# A helical minibinder against a type I restriction enzyme R protein domain

The surface covered by the binder consisted mainly of one face of a helix and a long neighbouring loop. It belongs to a Hyphomicrobiales protein annotated as containing a type I restriction enzyme R protein N-terminal domain. The binder had 63 residues and met this surface with two helices.

Target sequence: MANDVTVSSGRKQSEQQAALQVQETLAAHFPDYTVETGKSLLYKIEVDPSGQLSHESAASPMRGQNAFQTDILITKDSIPLVVIELKSGSFTSHDVITYSFKAARHKQIYPYLRYGFVVVGLDGLGRRFVTHNEGFDFAMALPDSTTIETDLVALVRRQIAGAEILCDLMRSDRIKILRYEETVEIDR

Starting binder: MKEEVRAMLREGRRHDRYVEALLRAARRTKNPLRRFAYLFRARRLNRQFWRKEERFLEWLESQ

Folding the sequences together gives this model.
């Protein structure tokens, strides 16, 4: 490979293009929400000299301020609801484990958050997603960008609703969970 | 490496609970020297653990 930088840049451009396509489609379908690419989200808390926690000031954290950059972040009224991490063409078990660690840390601050793993340009997620998933709430493989609107929007709508329900649960100990389930679809 | 991620996440939960307990102790003590000591300990332990966690993430990303 005479141009490893060029190959890496090509993958980055493909993932950036997929992120823009996803962001545009989701924003059009969810006009009451803010859908952004490349926004940072807190993953750890600092205690200042007065005993205040840093997450109280972290509406727009910057790199190096205890935050990880997300591929897609969906918020309403500055409340983070859904994160989607994107890959283009393929993924590795290392990707799943690394993002799972990040997802788990984000949920220490935002326990209601729905965290997703989406691969564009792939027909399905194999066994290694299941065996290496330590933090994702949902995942989807999309064969191409046309399936973003037909398939991903419906899934994200359910995840936004779930995040908002969990927010209500966090605000009140009088709300009880009646059913909490996982749906898995396979390509027989 | 999945086991290492699970272990680090468990350690993080224990750490966060301990720091929270120190902060609660700081809020409840009437002795200002003891309150100050709780706050310093919470801050030091919190920074030490986050440095350990950053090293773990660097290791994880290097695999």
């Amino acid at each position: 490979m005479a141009n490893d930088v060029t190959v890496s840049s090509g993958r980055k451009q493909s993932e950036q293009q997929a992120a823009l396509q996803v962001q545009e489609t989701l924003a059009a379908h969810f006009p009451d929400y803010t859908v952004e690419t490349g926004k940072s989200l807190l993953y750890k808390i600092e205690v200042d000299p007065s005993g205040q926690l840093s997450h109280e000031s972290a509406a727009s954290p910057m790199r190096g301020q205890n935050a990880f950059q997300t591929d897609i972040l969906i918020t309403k009224d500055s409340i983070p609801l859904v994160v989607i991490e994107l890959k283009s063409g393929s993924f590795t078990s290392h990707d799943v484990i690394t993002y799972s660690f990040k997802a788990a840390r984000h949920k220490q601050i935002y326990p209601y958050l729905r965290y997703g793993f989406v691969v564009v340009g792939l027909d399905g997620l194999g066994r290694r997603f299941v065996t290496h998933n330590e933090g994702f709430d949902f995942a989807m493989a999309l064969p191409d960008s046309t399936t973003i609107e037909t398939d991903l929007v419906a899934l994200v709508r359910r995840q936004i609703a779930g995040a908002e329900i969990l927010c209500d649960l966090m605000r009140s100990d009088r709300i009880k969970i009646l059913r909490y389930e996982e749906t898995v679809e396979i390509d027989r | 490496m999945k086991e290492e991620v699970r272990a680090m996440l468990r350690e993080g939960r224990r750490h966060d609970r301990y720091v929270e307990a120190l902060l609660r102790a700081a809020r409840r003590t009437k002795n200002p020297l003891r309150r100050f000591a709780y706050l310093f300990r919470a801050r030091r332990l919190n920074r030490q653990f986050w440095r350990k966690e950053e090293r773990f993430l660097e290791w994880l990303e290097s695999q």

All structures and effects described here came from computation, and none was checked by experiment. Each round mutated the working design, meaning the best binder so far, and was judged against it.

## The target's F101 and its surroundings

Round 1 changed L to E at position 9, which was predicted to impair binding. In the binder's first helix, L9 had rested against the target's F101 and A104, whereas the variant could not be placed reliably on the target. A carboxylate probably suited this nonpolar patch poorly, since it would shed water without gaining a charged partner in those two residues.

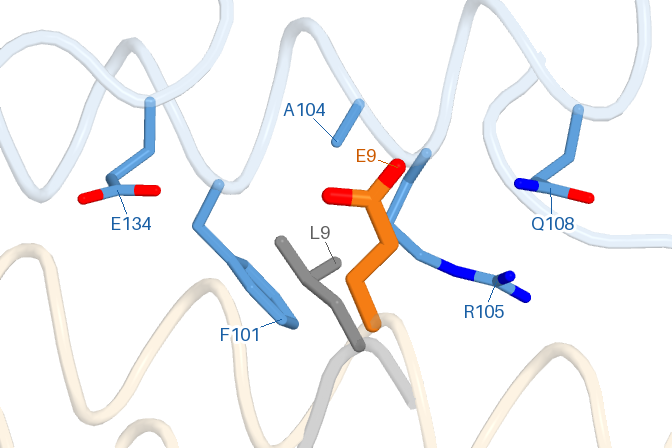
L to E at position 9 near target F101, A104 and R105, with the variant laid onto the earlier pose; in close-ups the old side chain is gray, the new one orange and the target's residues blue. Here and below, any dashes link polar atoms that lie close in one sampled model; the discussion ignores those that don't recur across predictions.

Round 2 combined W to D at position 50 with E to S at position 61, and the pair was predicted to impair binding. On the second helix, W50 had lain against the target's K44, and E61 had formed a salt bridge with its K102. The variant's pose was uncertain, and the loss could not be assigned to either mutation.

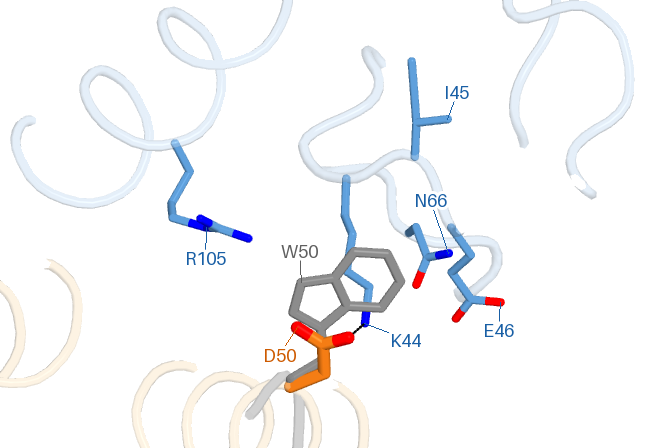
W to D at position 50, with target K44, E46 and N66.

In round 3, L to A at position 57 was expected to weaken binding. The binder's L57 had touched the aromatic rings of target F68 and F101. No dependable pose emerged with alanine, whose methyl group was probably too short to fill that space. The starting sequence remained the working design.

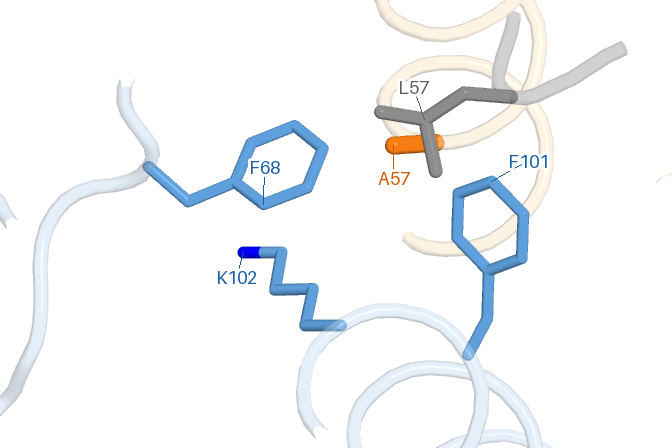
L to A at position 57, beside target F68, F101 and K102.

Round 4 made M to H at position 8, and binding was predicted to improve. Histidine lay against the target's F101, as methionine had, and its flat ring may have suited the aromatic neighbour. Farther away, binder R43 and N46 gained hydrogen bonds to the target backbone at D48 and V47, respectively, so the benefit may not have been purely local. H8 was carried forward.

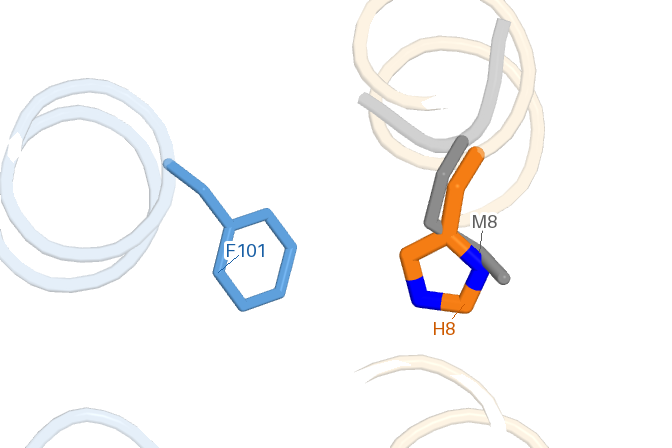
M to H at position 8, next to target F101.

## Around the target's R105

Round 5, D to Q at position 16, was predicted to improve binding and was kept. The aspartate had paired with target R105 in the starting model, but by now only grazed it, along with I45 and Q108. Glutamine also made little contact, brushing I45 and Q108. Binder W50 gained packing on target Y43, while binder N46 lost its bond to the target's V47 backbone. These shifts did not clearly explain the gain, though shedding a poorly paired charge may have helped.

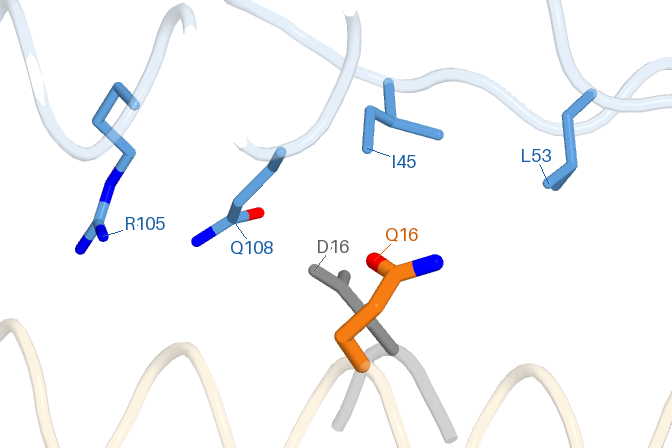
D to Q at position 16, among target I45, R105 and Q108.

Round 6 introduced F to V at position 49, E to Y at position 54 and L to Q at position 60. Together they were predicted to impair binding severely. Binder F49 had only skimmed target R105, but E54 had formed a salt bridge with target K44. Binder L60 had nestled against target T98 and F101, with a backbone hydrogen bond to H94. The variant had no trustworthy pose. Removing a charge pair and making a hydrophobic contact polar were both plausible causes.

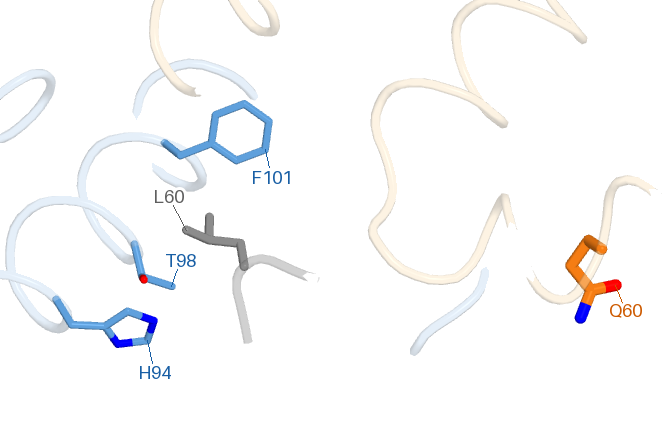
L to Q at position 60 near target H94, T98 and F101, with the variant laid onto the earlier pose.

In round 7, G to A at position 12 and K to S at position 30 gave a predicted improvement in binding. Alanine packed against the target's R105, which glycine had scarcely reached, and it also generally stabilizes a helix better. Position 30, in the binder's loop, had no lasting target contact in either form. Binder L9 now reached R105 too, and binder L39 met target G51, while other contacts along the target loop were exchanged or lost. A12 seemed the likelier contributor, but was not tested alone. Both mutations joined the working design.

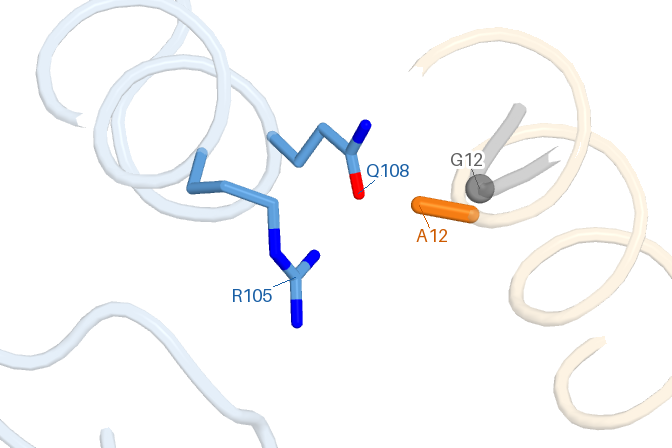
G to A at position 12, facing target R105 and Q108.

Round 8 paired R to N at position 6 with E to Q at position 53, and predicted binding fell sharply. Binder R6 had formed a salt bridge with target E134, which asparagine hardly reached. Binder E53 had formed one with target R105, where glutamine offered a neutral hydrogen bond, along with packing on R105 and F101. Binder L9 and A12 also lost their hold on R105. A new bridge from binder K2 to E134 apparently did not compensate, and the variant was dropped.

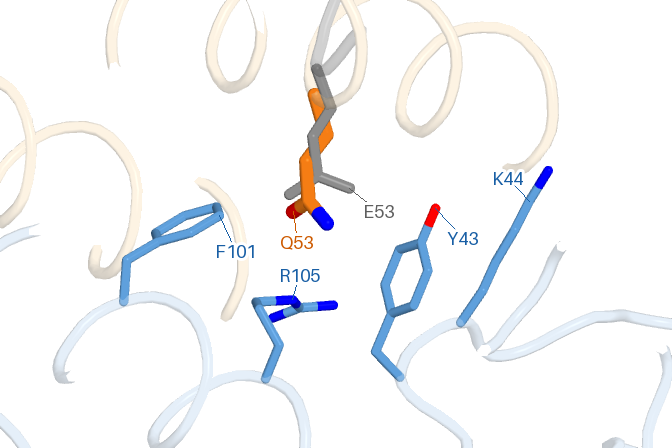
E to Q at position 53, with target Y43, F101 and R105.

## The long loop and the adjacent helix

Round 9 brought E to L at position 20, L to V at position 23 and E to D at position 61, a set predicted to improve binding. E20 had lacked a stable partner, whereas leucine settled against the target's I45 and L53. V23 preserved the contact with target V47 and added L53. Position 61 by now only brushed target H94, with either acid. Binder Q16 also gained packing on I45, and new hydrogen bonds linked binder L9 to target Q108 and binder R27 to target G51. Better coverage of the loop's hydrophobic side chains was a reasonable explanation, although no mutation was isolated. All three were retained.

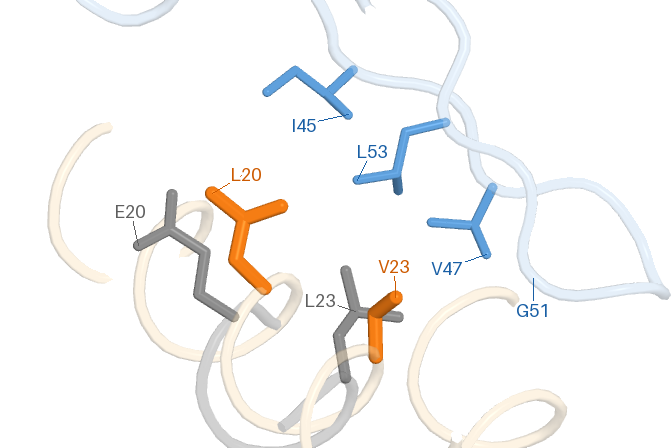
L to V at position 23 and E to L at position 20, against target I45, V47 and L53.

Round 10 tried L to D at position 9 and L to W at position 20, with a large predicted loss of binding. Binder L9 had packed against target F101, A104 and R105 and bonded to Q108 through its backbone, but aspartate merely grazed A104. Tryptophan kept target I45 and L53 and reached H55. The lost packing at position 9 was the stronger suspect, in line with round 1, though the tryptophan could not be cleared.

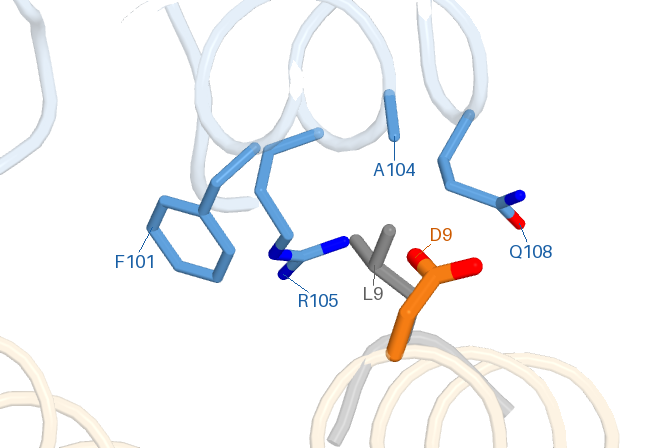
L to D at position 9, near target F101, A104, R105 and Q108.

Round 11 changed only L to V at position 60 and was predicted to impair binding. Leucine's packing on target T98 and F101 and its backbone bond to H94 gave way to glancing contacts with H94 and T98. Valine was still hydrophobic, so the site appeared to need length as well.

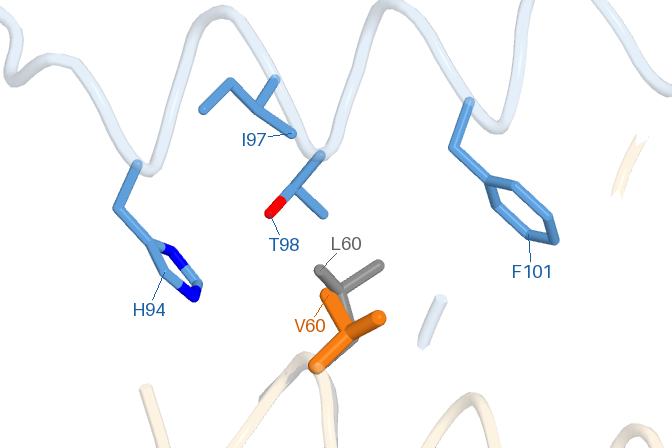
L to V at position 60, beside target H94, T98 and F101.

In round 12, L to N at position 9, R to E at position 13 and E to M at position 53 were predicted to impair binding heavily. N9 formed a hydrogen bond with target R105 but gave up leucine's packing. E13 barely reached target Q108, against which arginine had lain. M53 touched target Y43, F101 and R105, at the cost of the salt bridge to R105. The added contacts seemed a poor exchange for those lost, though each mutation's share was unknown.

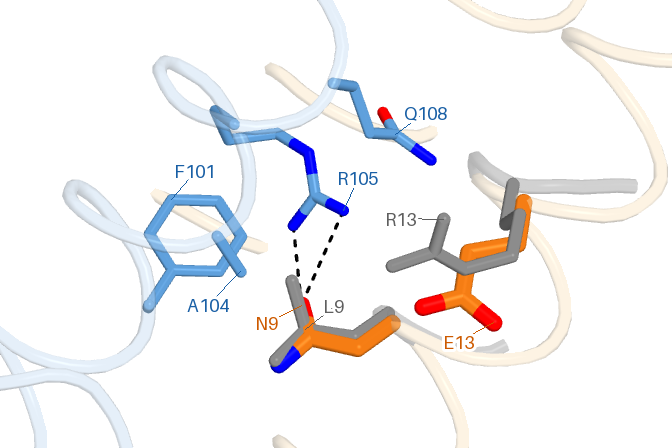
L to N at position 9 and R to E at position 13, with target F101, R105 and Q108.

Round 13 combined E to S at position 53 with L to M at position 60, and weaker binding was predicted. Methionine reproduced leucine's contacts with target H94, T98 and F101. Serine reduced the salt bridge with target R105 to a hydrogen bond. This pointed toward the missing charge, although methionine's greater flexibility could also have mattered.

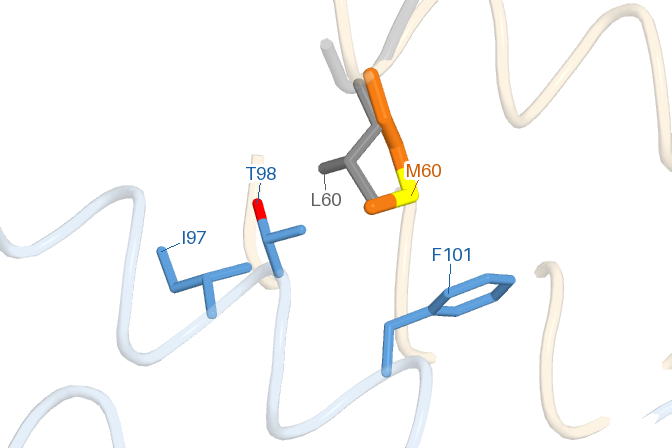
L to M at position 60, near target I97, T98 and F101.

Round 14 made R to E at position 6, A to W at position 12 and L to T at position 20, which together were predicted to impair binding. E6 put a negative charge close to target E134, replacing attraction with likely repulsion. T20 lost the packing on target I45 and L53. W12 touched both R105 and Q108 on the target, but binder L9 and Q16 lost their hydrogen bonds to Q108, and Q16 slipped off I45. Any of the three could have contributed, and the round 9 sequence remained the working design.

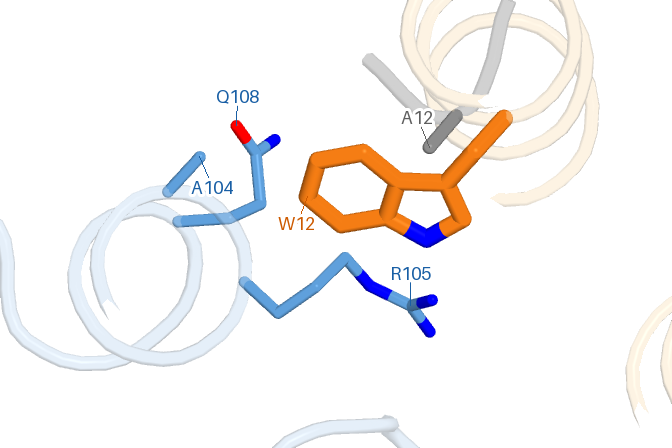
A to W at position 12, facing target A104, R105 and Q108.

## The target's K44 and I45

Round 15 tested W to D at position 50 alone, and it was predicted to improve binding. Tryptophan had rested on the target's K44 and E46. Aspartate formed a salt bridge with K44 and a hydrogen bond with target N66, while binder N46 gained packing and hydrogen bonds with K44. This polar network apparently outweighed the nearby like charge of target E46, and D50 was kept. The same mutation had been part of the unfavorable pair in round 2, where either the accompanying S61 or the earlier background could have made the difference.

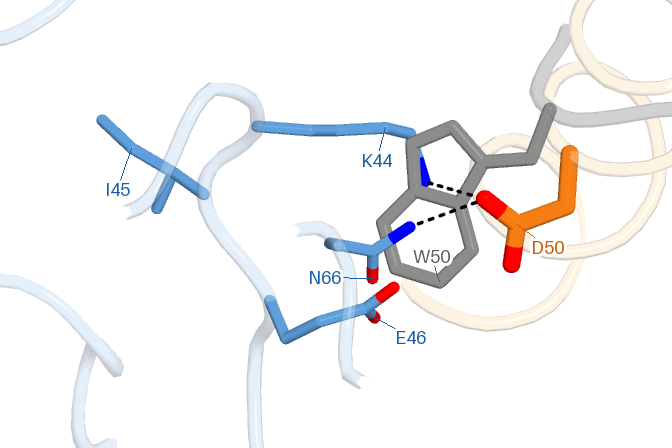
W to D at position 50, among target K44, E46 and N66.

In round 16, Q to W at position 16 was predicted to impair binding greatly. Glutamine had come to lie against target I45 while bonding to the backbone of target Q108. Tryptophan kept only the I45 contact. Binder L20 also lost target I45 and L53, and binder N46 lost its backbone bond to target K44. The bulky ring probably disturbed the fit of its neighbours, and it was not adopted.

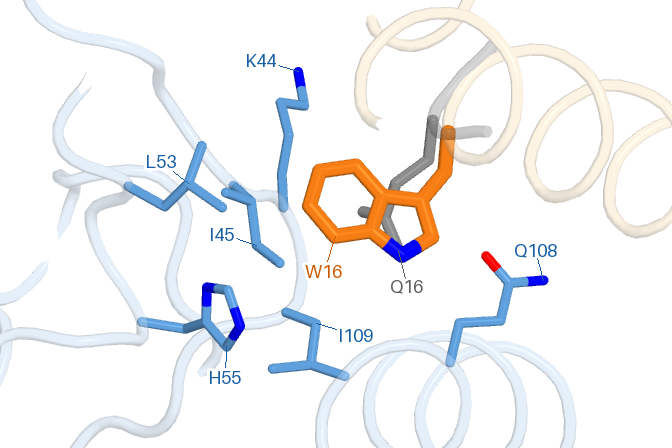
Q to W at position 16, with target I45, L53 and Q108.

## What the predictions favor

The best design overall came from round 15. It carried H8, A12, Q16, L20, V23, S30, D50 and D61, had a confidently modelled interface, and was predicted to bind far better than the start.

Final binder: MKEEVRAHLREARRHQRYVLALVRAARRTSNPLRRFAYLFRARRLNRQFDRKEERFLEWLDSQ

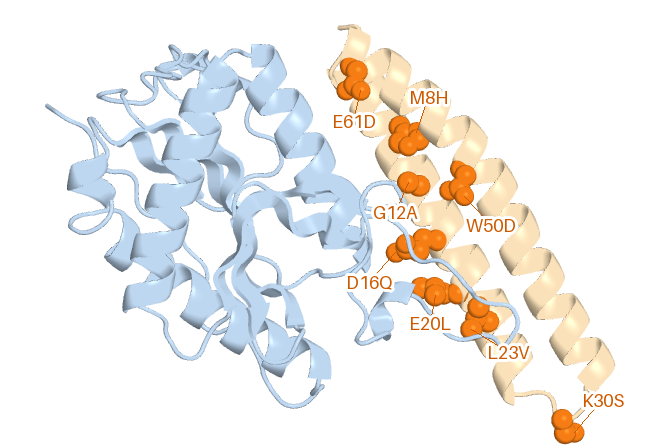
The whole final complex, with the target pale blue, the binder pale orange and side chains that differ from the start as orange spheres.

The predictions favored a hydrophobic core around the target's F101, with leucine at binder positions 9, 57 and 60 and histidine preferred to methionine at position 8. Against the target loop's I45, V47 and L53, they favored medium-sized nonpolar residues, binder L20 and V23, although these arrived together. Between the two patches, binder position 16 did best with glutamine, which could both pack and hydrogen bond, and alanine at position 12 fitted against target R105.

Around these patches, the favored designs matched charges: binder D50 with target K44, binder E53 with target R105, and binder R6 with target E134. Only D50 was tested alone, so support for the other two came from combined mutations.

The predictions argued against polar or acidic residues at binder position 9, shorter side chains at 57 and 60, and tryptophan at 16. Less directly, they argued against removing the charge at 53 or removing or reversing it at 6.